# Fitting a helical minibinder to a possible ring-cleaving dioxygenase

The site on this target, a possible ring-cleaving dioxygenase, posed a mixed chemical problem. Its strands presented aromatic rings, histidines and exposed backbone, while nearby loops carried charges of both signs. A binder had to cover that surface while compensating the polar groups it cut off from water.

Target sequence: MTQFGHDSQGRIIVHRLGHVAIRVQDMNRAKNFYQGLGLSLVWDATDWAYLRLANSNNGIALLSPEYKDAGPHFAFHFSTKEEIELIRLQFIDKGYEVGAIHDHRDGTSSFYLQDPESNWLEILYEPTEGIHSKLNPKLIQ

Starting binder, 88 residues: MKTADEIQKEISKEVDKMLDEFIEKHKNDPDYSKADMDNLLDELADYIKGTIEEYEEKGYLSPRSAKSTANFLLVQLRSQGPRDQAFL

Here is the predicted structure of the unmutated complex.
């Protein structure tokens, strides 16, 4: 059976591992380590920080012990919202349980699921002006 | 009858509404603190859990669907708070 706009094989194909989120115990030690690898600190709050790789929009979220409830995850990023809508339907067709697509204030949209090993994944639409645009006023250049 | 997906979207929509109202109330509020957002997120987590329990008790969700639906909503909620705090 073909899904809308796809071949008969219906494969879900990801192209970009856009960010990972990891827990850290010592936020300053972690920030120093990753900045030492050349990442730029672009968001720095009490309970979490985001660092971006040089020359790309890919990054790492650092979650301090004060960051409640959300755990580690990794995210595949896409350039259109239509892509994540289709991918969500493909996951459903393959028998996976998936979260609903959520539209965020920064212009991104995403949904969550777990892989067969119970790791959290996020499937995210990132507009050109999304996470790294002036729509997020606390982003640090 | 409502599906698990429809129940999830309805709860997410109500949560978004409460977050929208909170942000509108507290933007430009000199007394706002991160603790106010943390308290709201805890209330919304309880709302999610309670509403899902109600749907499960009424037979609209199996125990497995109730667990997975709650998990998706709670993951979204906890990532939503930090993103929304950027607008305060």
């Amino acid at each position: 059976m073909t899904q809308f706009g796809h071949d008969s094989q219906g494969r879900i194909i990801v192209h970009r591992l856009g960010h990972v989120a990891i827990r850290v115990q010592d936020m300053n030690r972690a920030k120093n380590f990753y900045q030492g690898l050349g990442l730029s600190l672009v968001w720095d709050a009490t309970d979490w920080a985001y660092l971006r790789l040089a020359n790309s929009n890919n990054g790492i979220a650092l979650l301090s012990p004060e960051y409640k409830d959300a755990g580690p995850h990794f995210a595949f990023h896409f350039s259109t919202k239509e892509e994540i809508e289709l991918i969500r339907l493909q996951f459903i067709d393959k028998g996976y349980e998936v979260g609903a697509i959520h539209d965020h204030r920064d212009g991104t949209s995403s949904f969550y699921l777990q892989d067969p090993e119970s790791n959290w994944l996020e499937i995210l639409y990132e507009p050109t002006e999304g996470i790294h645009s002036k729509l997020n006023p606390k982003l640090i250049q | 009858m409502k599906t698990a997906d429809e129940i999830q979207k309805e709860i997410s929509k109500e949560v978004d509404k409460m977050l929208d109202e909170f942000i509108e109330k507290h933007k430009n509020d000199p007394d706002y603190s991160k603790a106010d957002m943390d308290n709201l997120l805890d209330e919304l987590a309880d709302y999610i859990k309670g509403t899902i329990e109600e749907y499960e008790e009424k037979g609209y969700l199996s125990p497995r669907s109730a667990k997975s639906t709650a998990n998706f909503l709670l993951v979204q909620l906890r990532s939503q708070g930090p993103r929304d705090q950027a607008f305060l």

All structures and changes in binding described here came from computation, not measurement. Each design made swaps in the parent, meaning the best binder up to that point.

## 1. K34N+F72K

Binder K34, in helix 2, formed a salt bridge with target D47, and binder F72, in helix 3, lay against target E97, V98, G99, Y112 and W120. The model said K34N+F72K greatly weakened the interface, so the parent stayed. No reliable bound arrangement emerged. Burying a charge in the ring's place was a likely cause, though the two swaps were not separated.

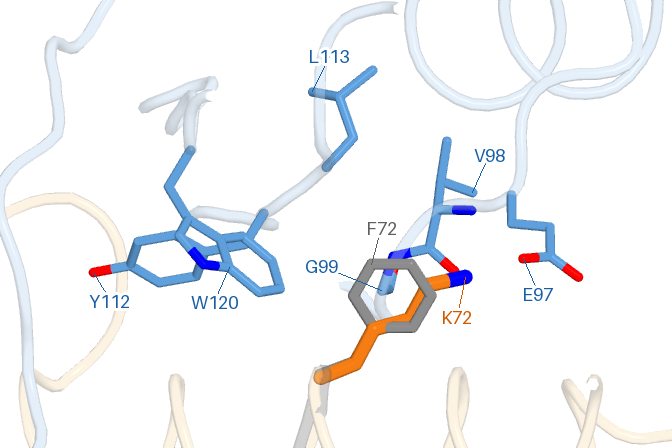
F72K overlaid on the parent's pose near target E97, Y112 and W120, with the old side chain gray, the new one orange and target residues blue. Throughout, dashed lines are the polar contacts of just the one model drawn; only those that persist from model to model count as bonds in the text.

## 2. R64H+N71D

In binder helix 3, R64 only grazed target E97, and N71 rested on target W120. With R64H+N71D, predicted binding went up, and this design became the parent. Binder H64 now hydrogen-bonded to target E97, while binder D71 stayed against the tryptophan. A closer fit at the glutamate may have helped, but neither swap could be credited alone.

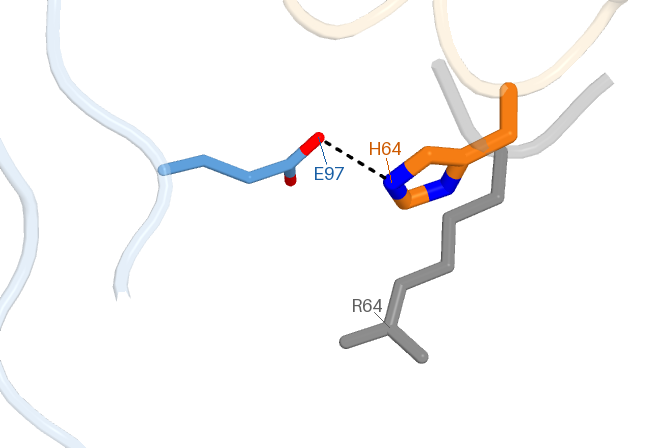
R64H beside target E97.

## 3. D5W+D71Y

Binder D5, in helix 1, paired with target R88, and binder D71 touched target W120. For D5W+D71Y, the model expected binding to fall steeply, and both swaps were dropped. The binder could not be placed with confidence. Losing the salt bridge or crowding the surface with large rings could each have been responsible.

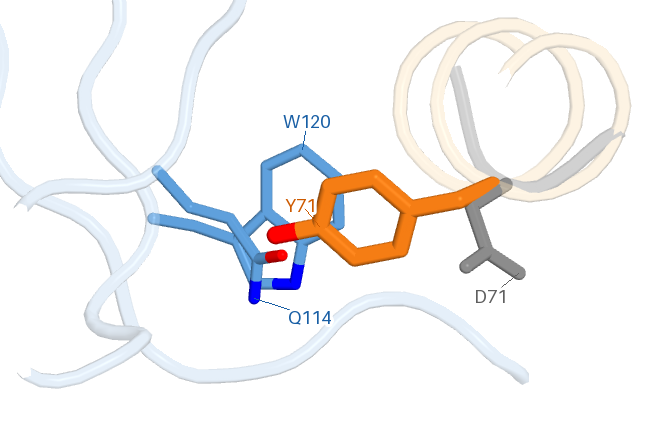
D71Y overlaid on the parent's pose near target Q114 and W120.

## 4. P82A

Binder P82, late in helix 3, sat against target W48 and Y67. The model said P82A greatly strengthened the interface, and the swap was carried forward. Alanine kept the contact with target W48 and added a backbone hydrogen bond to it, while binder F72 also reached target L113. A small, helix-friendly residue probably let this stretch settle in a way that proline's rigid ring had prevented.

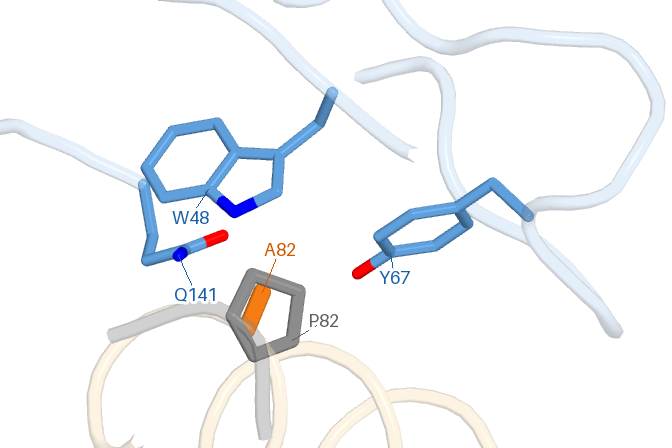
P82A with target W48 and Y67.

## 5. D42E+F72E

Binder D42, in helix 2, made a salt bridge with target K68, and binder F72 covered the target patch around V98, Y112 and W120. D42E+F72E sent predicted binding far below that of the parent, which was retained. No dependable complex was found. Since D42E only lengthened an acid, the likelier culprit was the charge replacing the ring, as in design 1.

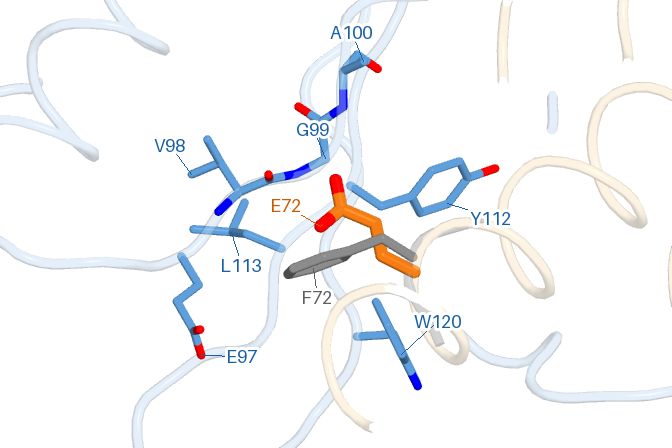
F72E overlaid on the parent's pose among target E97, V98, Y112 and W120.

## 6. Q8H+A82D

Binder Q8, in helix 1, hydrogen-bonded to the target backbone at V98 and A100, and binder A82 met target W48. For Q8H+A82D, the model expected binding to fall, so neither was kept. Binder H8 held the bond to target A100 but not V98. Binder D82 bonded to target Y67 but lost the backbone bond to W48. Either loss, or the cost of burying an acid among rings, might explain the decline.

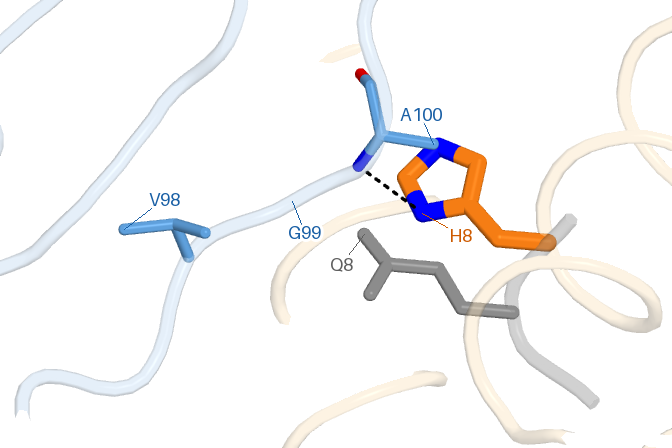
Q8H against target V98, G99 and A100.

## 7. K34L+R83K

Binder K34 paired with target D47. Binder R83, in helix 3, touched target H104, hydrogen-bonded to T108 and formed a salt bridge with E122. The model said K34L+R83K left the interface about as strong, and the parent stood. Binder L34 merely brushed target T46, and binder K83 kept only the histidine contact. Both salt bridges had gone, suggesting that they contributed little on balance.

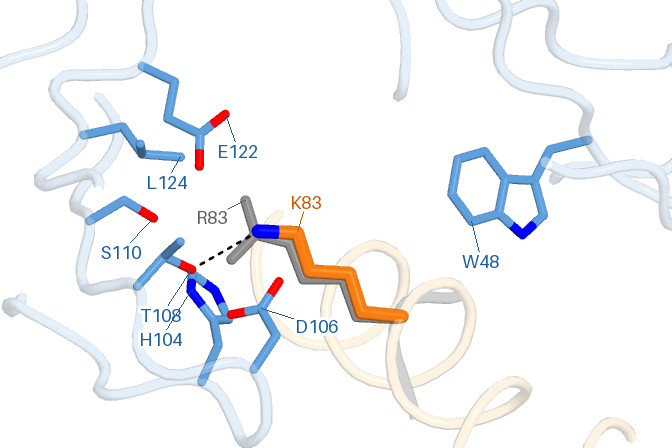
R83K with target H104, T108 and E122.

## 8. D16E+D20E

Along binder helix 1, D16 hydrogen-bonded to target H102, and D20 paired with target R105. With D16E+D20E, predicted binding was flat against the parent, and the swaps were not adopted. Binder E16 kept the histidine bond and took over the salt bridge, which binder E20 gave up. The pairing had moved by one helical turn, apparently an even trade.

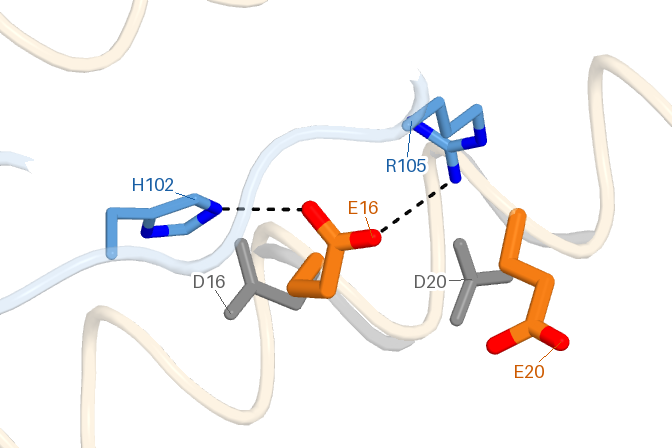
D16E+D20E beside target H102 and R105.

## 9. D5E+F87E

Binder D5 paired with target R88, while binder F87, at the end of helix 3, leaned on target R105 and D106. For D5E+F87E, the model expected binding to drop, and the parent remained. Binder E5 preserved its salt bridge, but E87 found no lasting partner. That pointed to the missing ring, whose flat face could cover an arginine side chain.

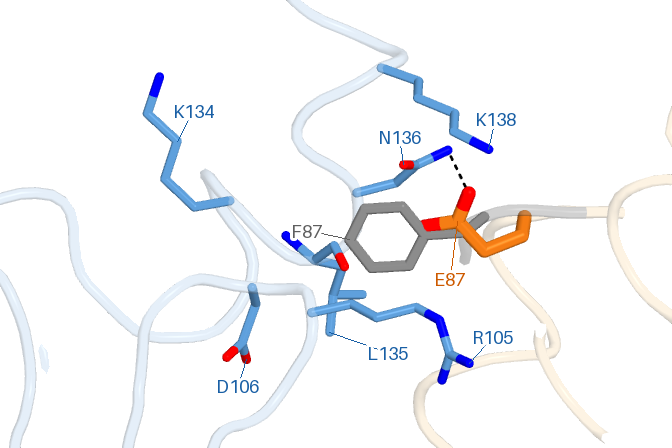
F87E near target R105, D106, K134 and L135.

## 10. F87Q

This swap changed only binder F87, the ring lying on target R105 and D106. The model said F87Q weakened the interface, and it was set aside. Glutamine made just glancing contact with target R105 and L139. Because a neutral polar residue also fell short, lost nonpolar coverage explained this design and the previous one better than charge did.

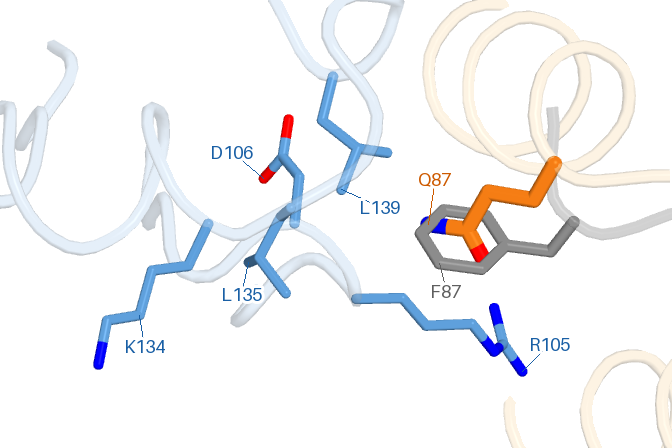
F87Q near target R105, D106 and L139.

## 11. Q8E+R83N

Binder Q8 bonded to the backbone of target V98 and A100, and binder R83 reached target H104, T108 and E122. Q8E+R83N raised predicted binding and gave the next parent. Binder E8 kept the bond to target A100 and gained one to H102. Binder N83 lay against target W48 and hydrogen-bonded to H132, while binder Q76 gained bonds to target H104 and the S110 backbone. This rearranged polar network plausibly supplied the gain, though each swap's share was unknown.

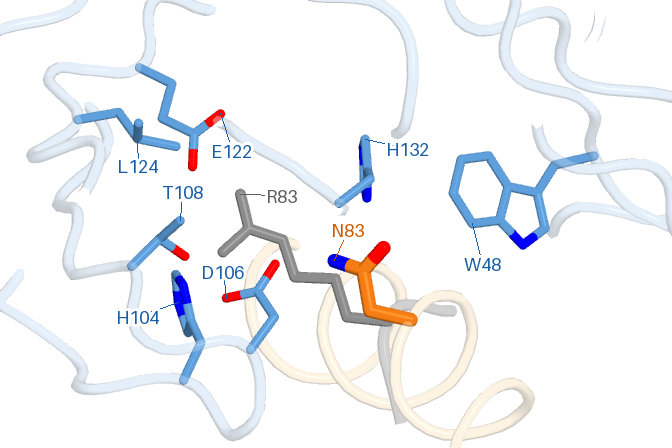
R83N among target W48, H104, E122 and H132.

## 12. Q76T+S79I

Midway along binder helix 3, Q76 touched target H102 and Y112 and bonded to H104 and S110. Binder S79 made a backbone hydrogen bond with target Y67. For Q76T+S79I, the model expected a large fall in binding, and the pair was discarded. Binder T76 retained only target H102, and binder I79 pressed on target Y112. Threonine was probably too short for glutamine's bonds, and both β-branched residues may have strained the helix.

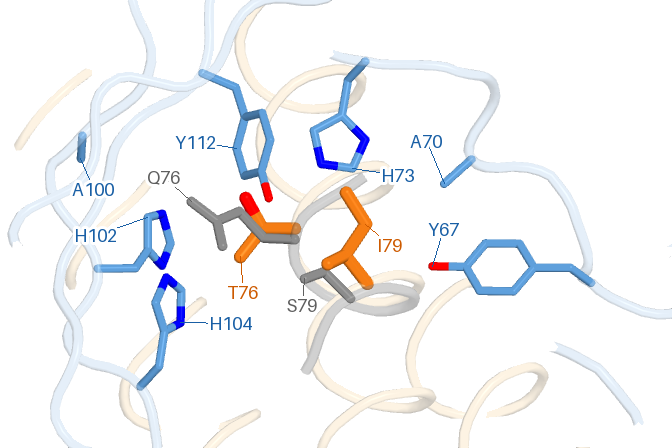
Q76T+S79I with target Y67, H102, H104 and Y112.

## 13. F72G+L73P

Binder F72 occupied the patch by target Y112 and W120, whereas its neighbor L73 scarcely reached target H102. The model said F72G+L73P severely weakened the interface, leaving the parent in place. It found no trustworthy docking. Glycine removed the ring and proline removed a backbone hydrogen-bond donor, so both the packing and helix 3 itself probably suffered.

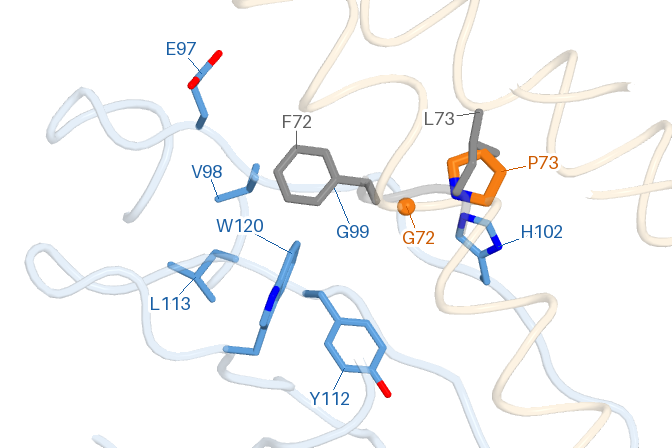
F72G+L73P overlaid on the parent's pose near target V98, H102, Y112 and W120.

## 14. N83F

Binder N83 touched target W48 and hydrogen-bonded to H132. With N83F, predicted binding was down sharply from the parent, so asparagine stayed. Phenylalanine still met target W48 but could not make the histidine bond, and binder A82 lost its backbone bond to the tryptophan. Long, flexible residues had fitted here earlier, so rigid nonpolar bulk seemed a likelier problem than length.

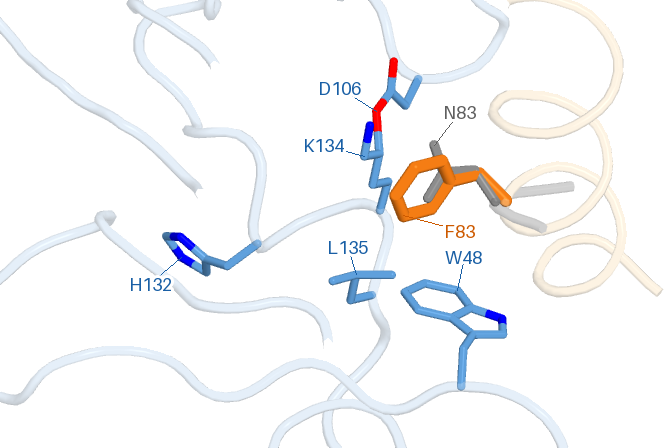
N83F beside target W48 and H132.

## 15. I23R+S68K

Binder I23, in helix 1, lay against target R105, and binder S68, in helix 3, hydrogen-bonded to target E97. For I23R+S68K, the model expected much weaker binding, and neither swap survived. Binder R23 put a positive charge beside target R105. Binder K68 still touched target E97 but bonded to Q114 instead, and binder F72 lost touch with that glutamate. Repulsion and crowding could both have contributed.

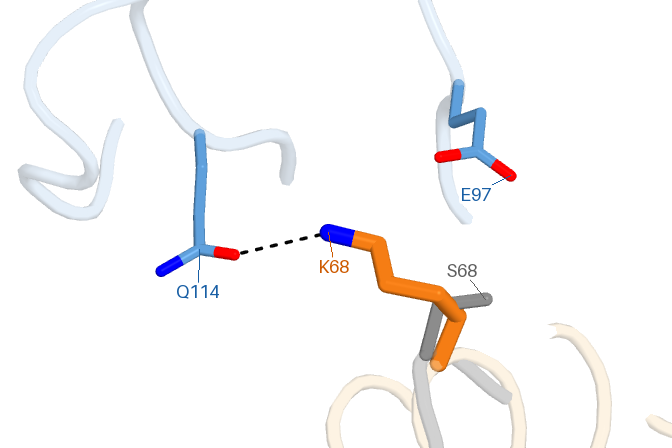
S68K with target E97 and Q114.

## 16. S68T+N83D

Binder S68 and N83 hydrogen-bonded to target E97 and H132, respectively. The model said S68T+N83D weakened the interface, and the parent was kept. Both bonds disappeared: binder T68 hardly met target E97, and binder D83 sat close to target D106. Repulsion between those aspartates was a plausible cost, although the threonine could have shared the blame.

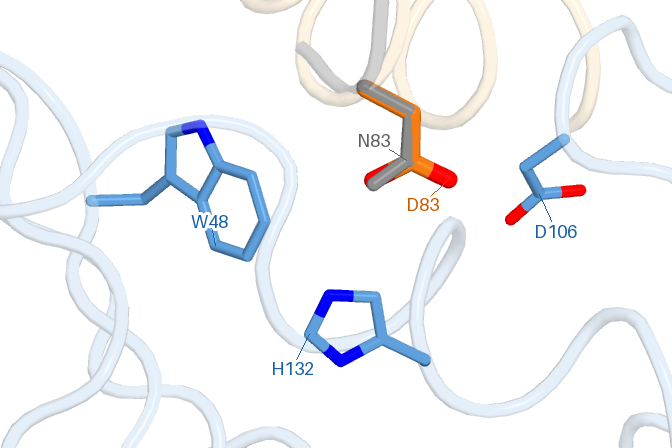
N83D near target W48, D106 and H132.

## 17. A82R+N83E

Binder A82 and N83 both rested on target W48, with the asparagine also bonded to target H132. A82R+N83E put predicted binding far below the parent's and was not carried on. The complex was too uncertain to read contacts from. Arginine may have overfilled alanine's space, and glutamate may have been repelled by target D106.

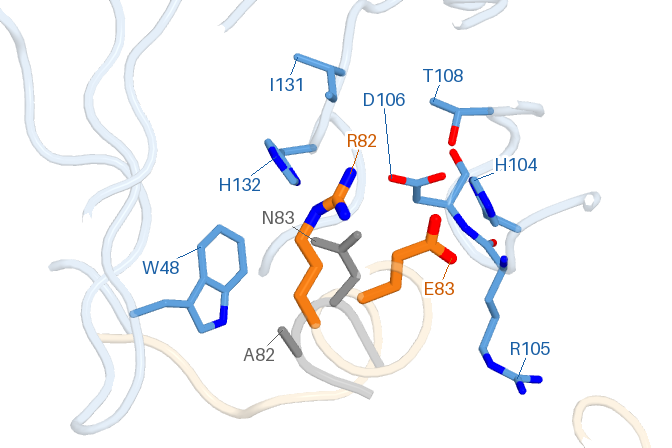
A82R+N83E overlaid on the parent's pose near target W48, D106 and H132.

## 18. H64K

Binder H64 hydrogen-bonded to target E97. For H64K, the model expected binding to hold, and histidine was retained. Lysine only skimmed the glutamate, so the hydrogen bond appeared dispensable. That cast doubt on it as the source of the gain in design 2, which the contacts left unexplained.

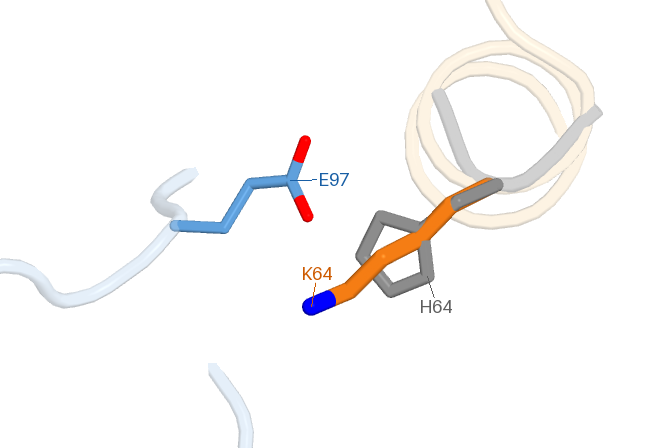
H64K beside target E97.

## The best design and what the target favored

The best binder was design 11, which carried Q8E+R64H+N71D+P82A+R83N and was predicted to bind far better than the start.

Final sequence: MKTADEIEKEISKEVDKMLDEFIEKHKNDPDYSKADMDNLLDELADYIKGTIEEYEEKGYLSPHSAKSTADFLLVQLRSQGANDQAFL

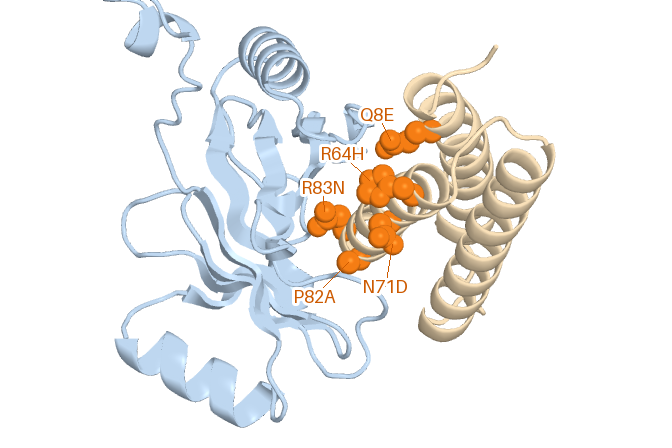
The whole final complex, with the target pale blue, the binder pale orange and side chains that differ from the start as orange spheres.

Binder helix 3 carried most of the modelled interface. The predictions favored phenylalanine at binder position 72, over target Y112 and W120, and at 87, against target R105. Beside target W48 they favored a small alanine at binder position 82 and a neutral asparagine at 83 that could bond to target H132. They also favored keeping binder Q76, which reached target H104 and S110, and the small serines at binder positions 68 and 79. Single swaps supported the choices at 82, 83 and 87; the rest, including binder E8 and D71, rested on paired swaps.

Charged contacts looked more negotiable. Predicted binding held when binder K34 lost its salt bridge, when binder H64 lost its bond to target E97, and when a different helix 1 acid paired with target R105. On the binder, the predictions argued against charge at 72 or 82, proline at 73 or 82, an aromatic ring or acid at 83, a polar residue at 87, and a positive charge at 23 facing target R105.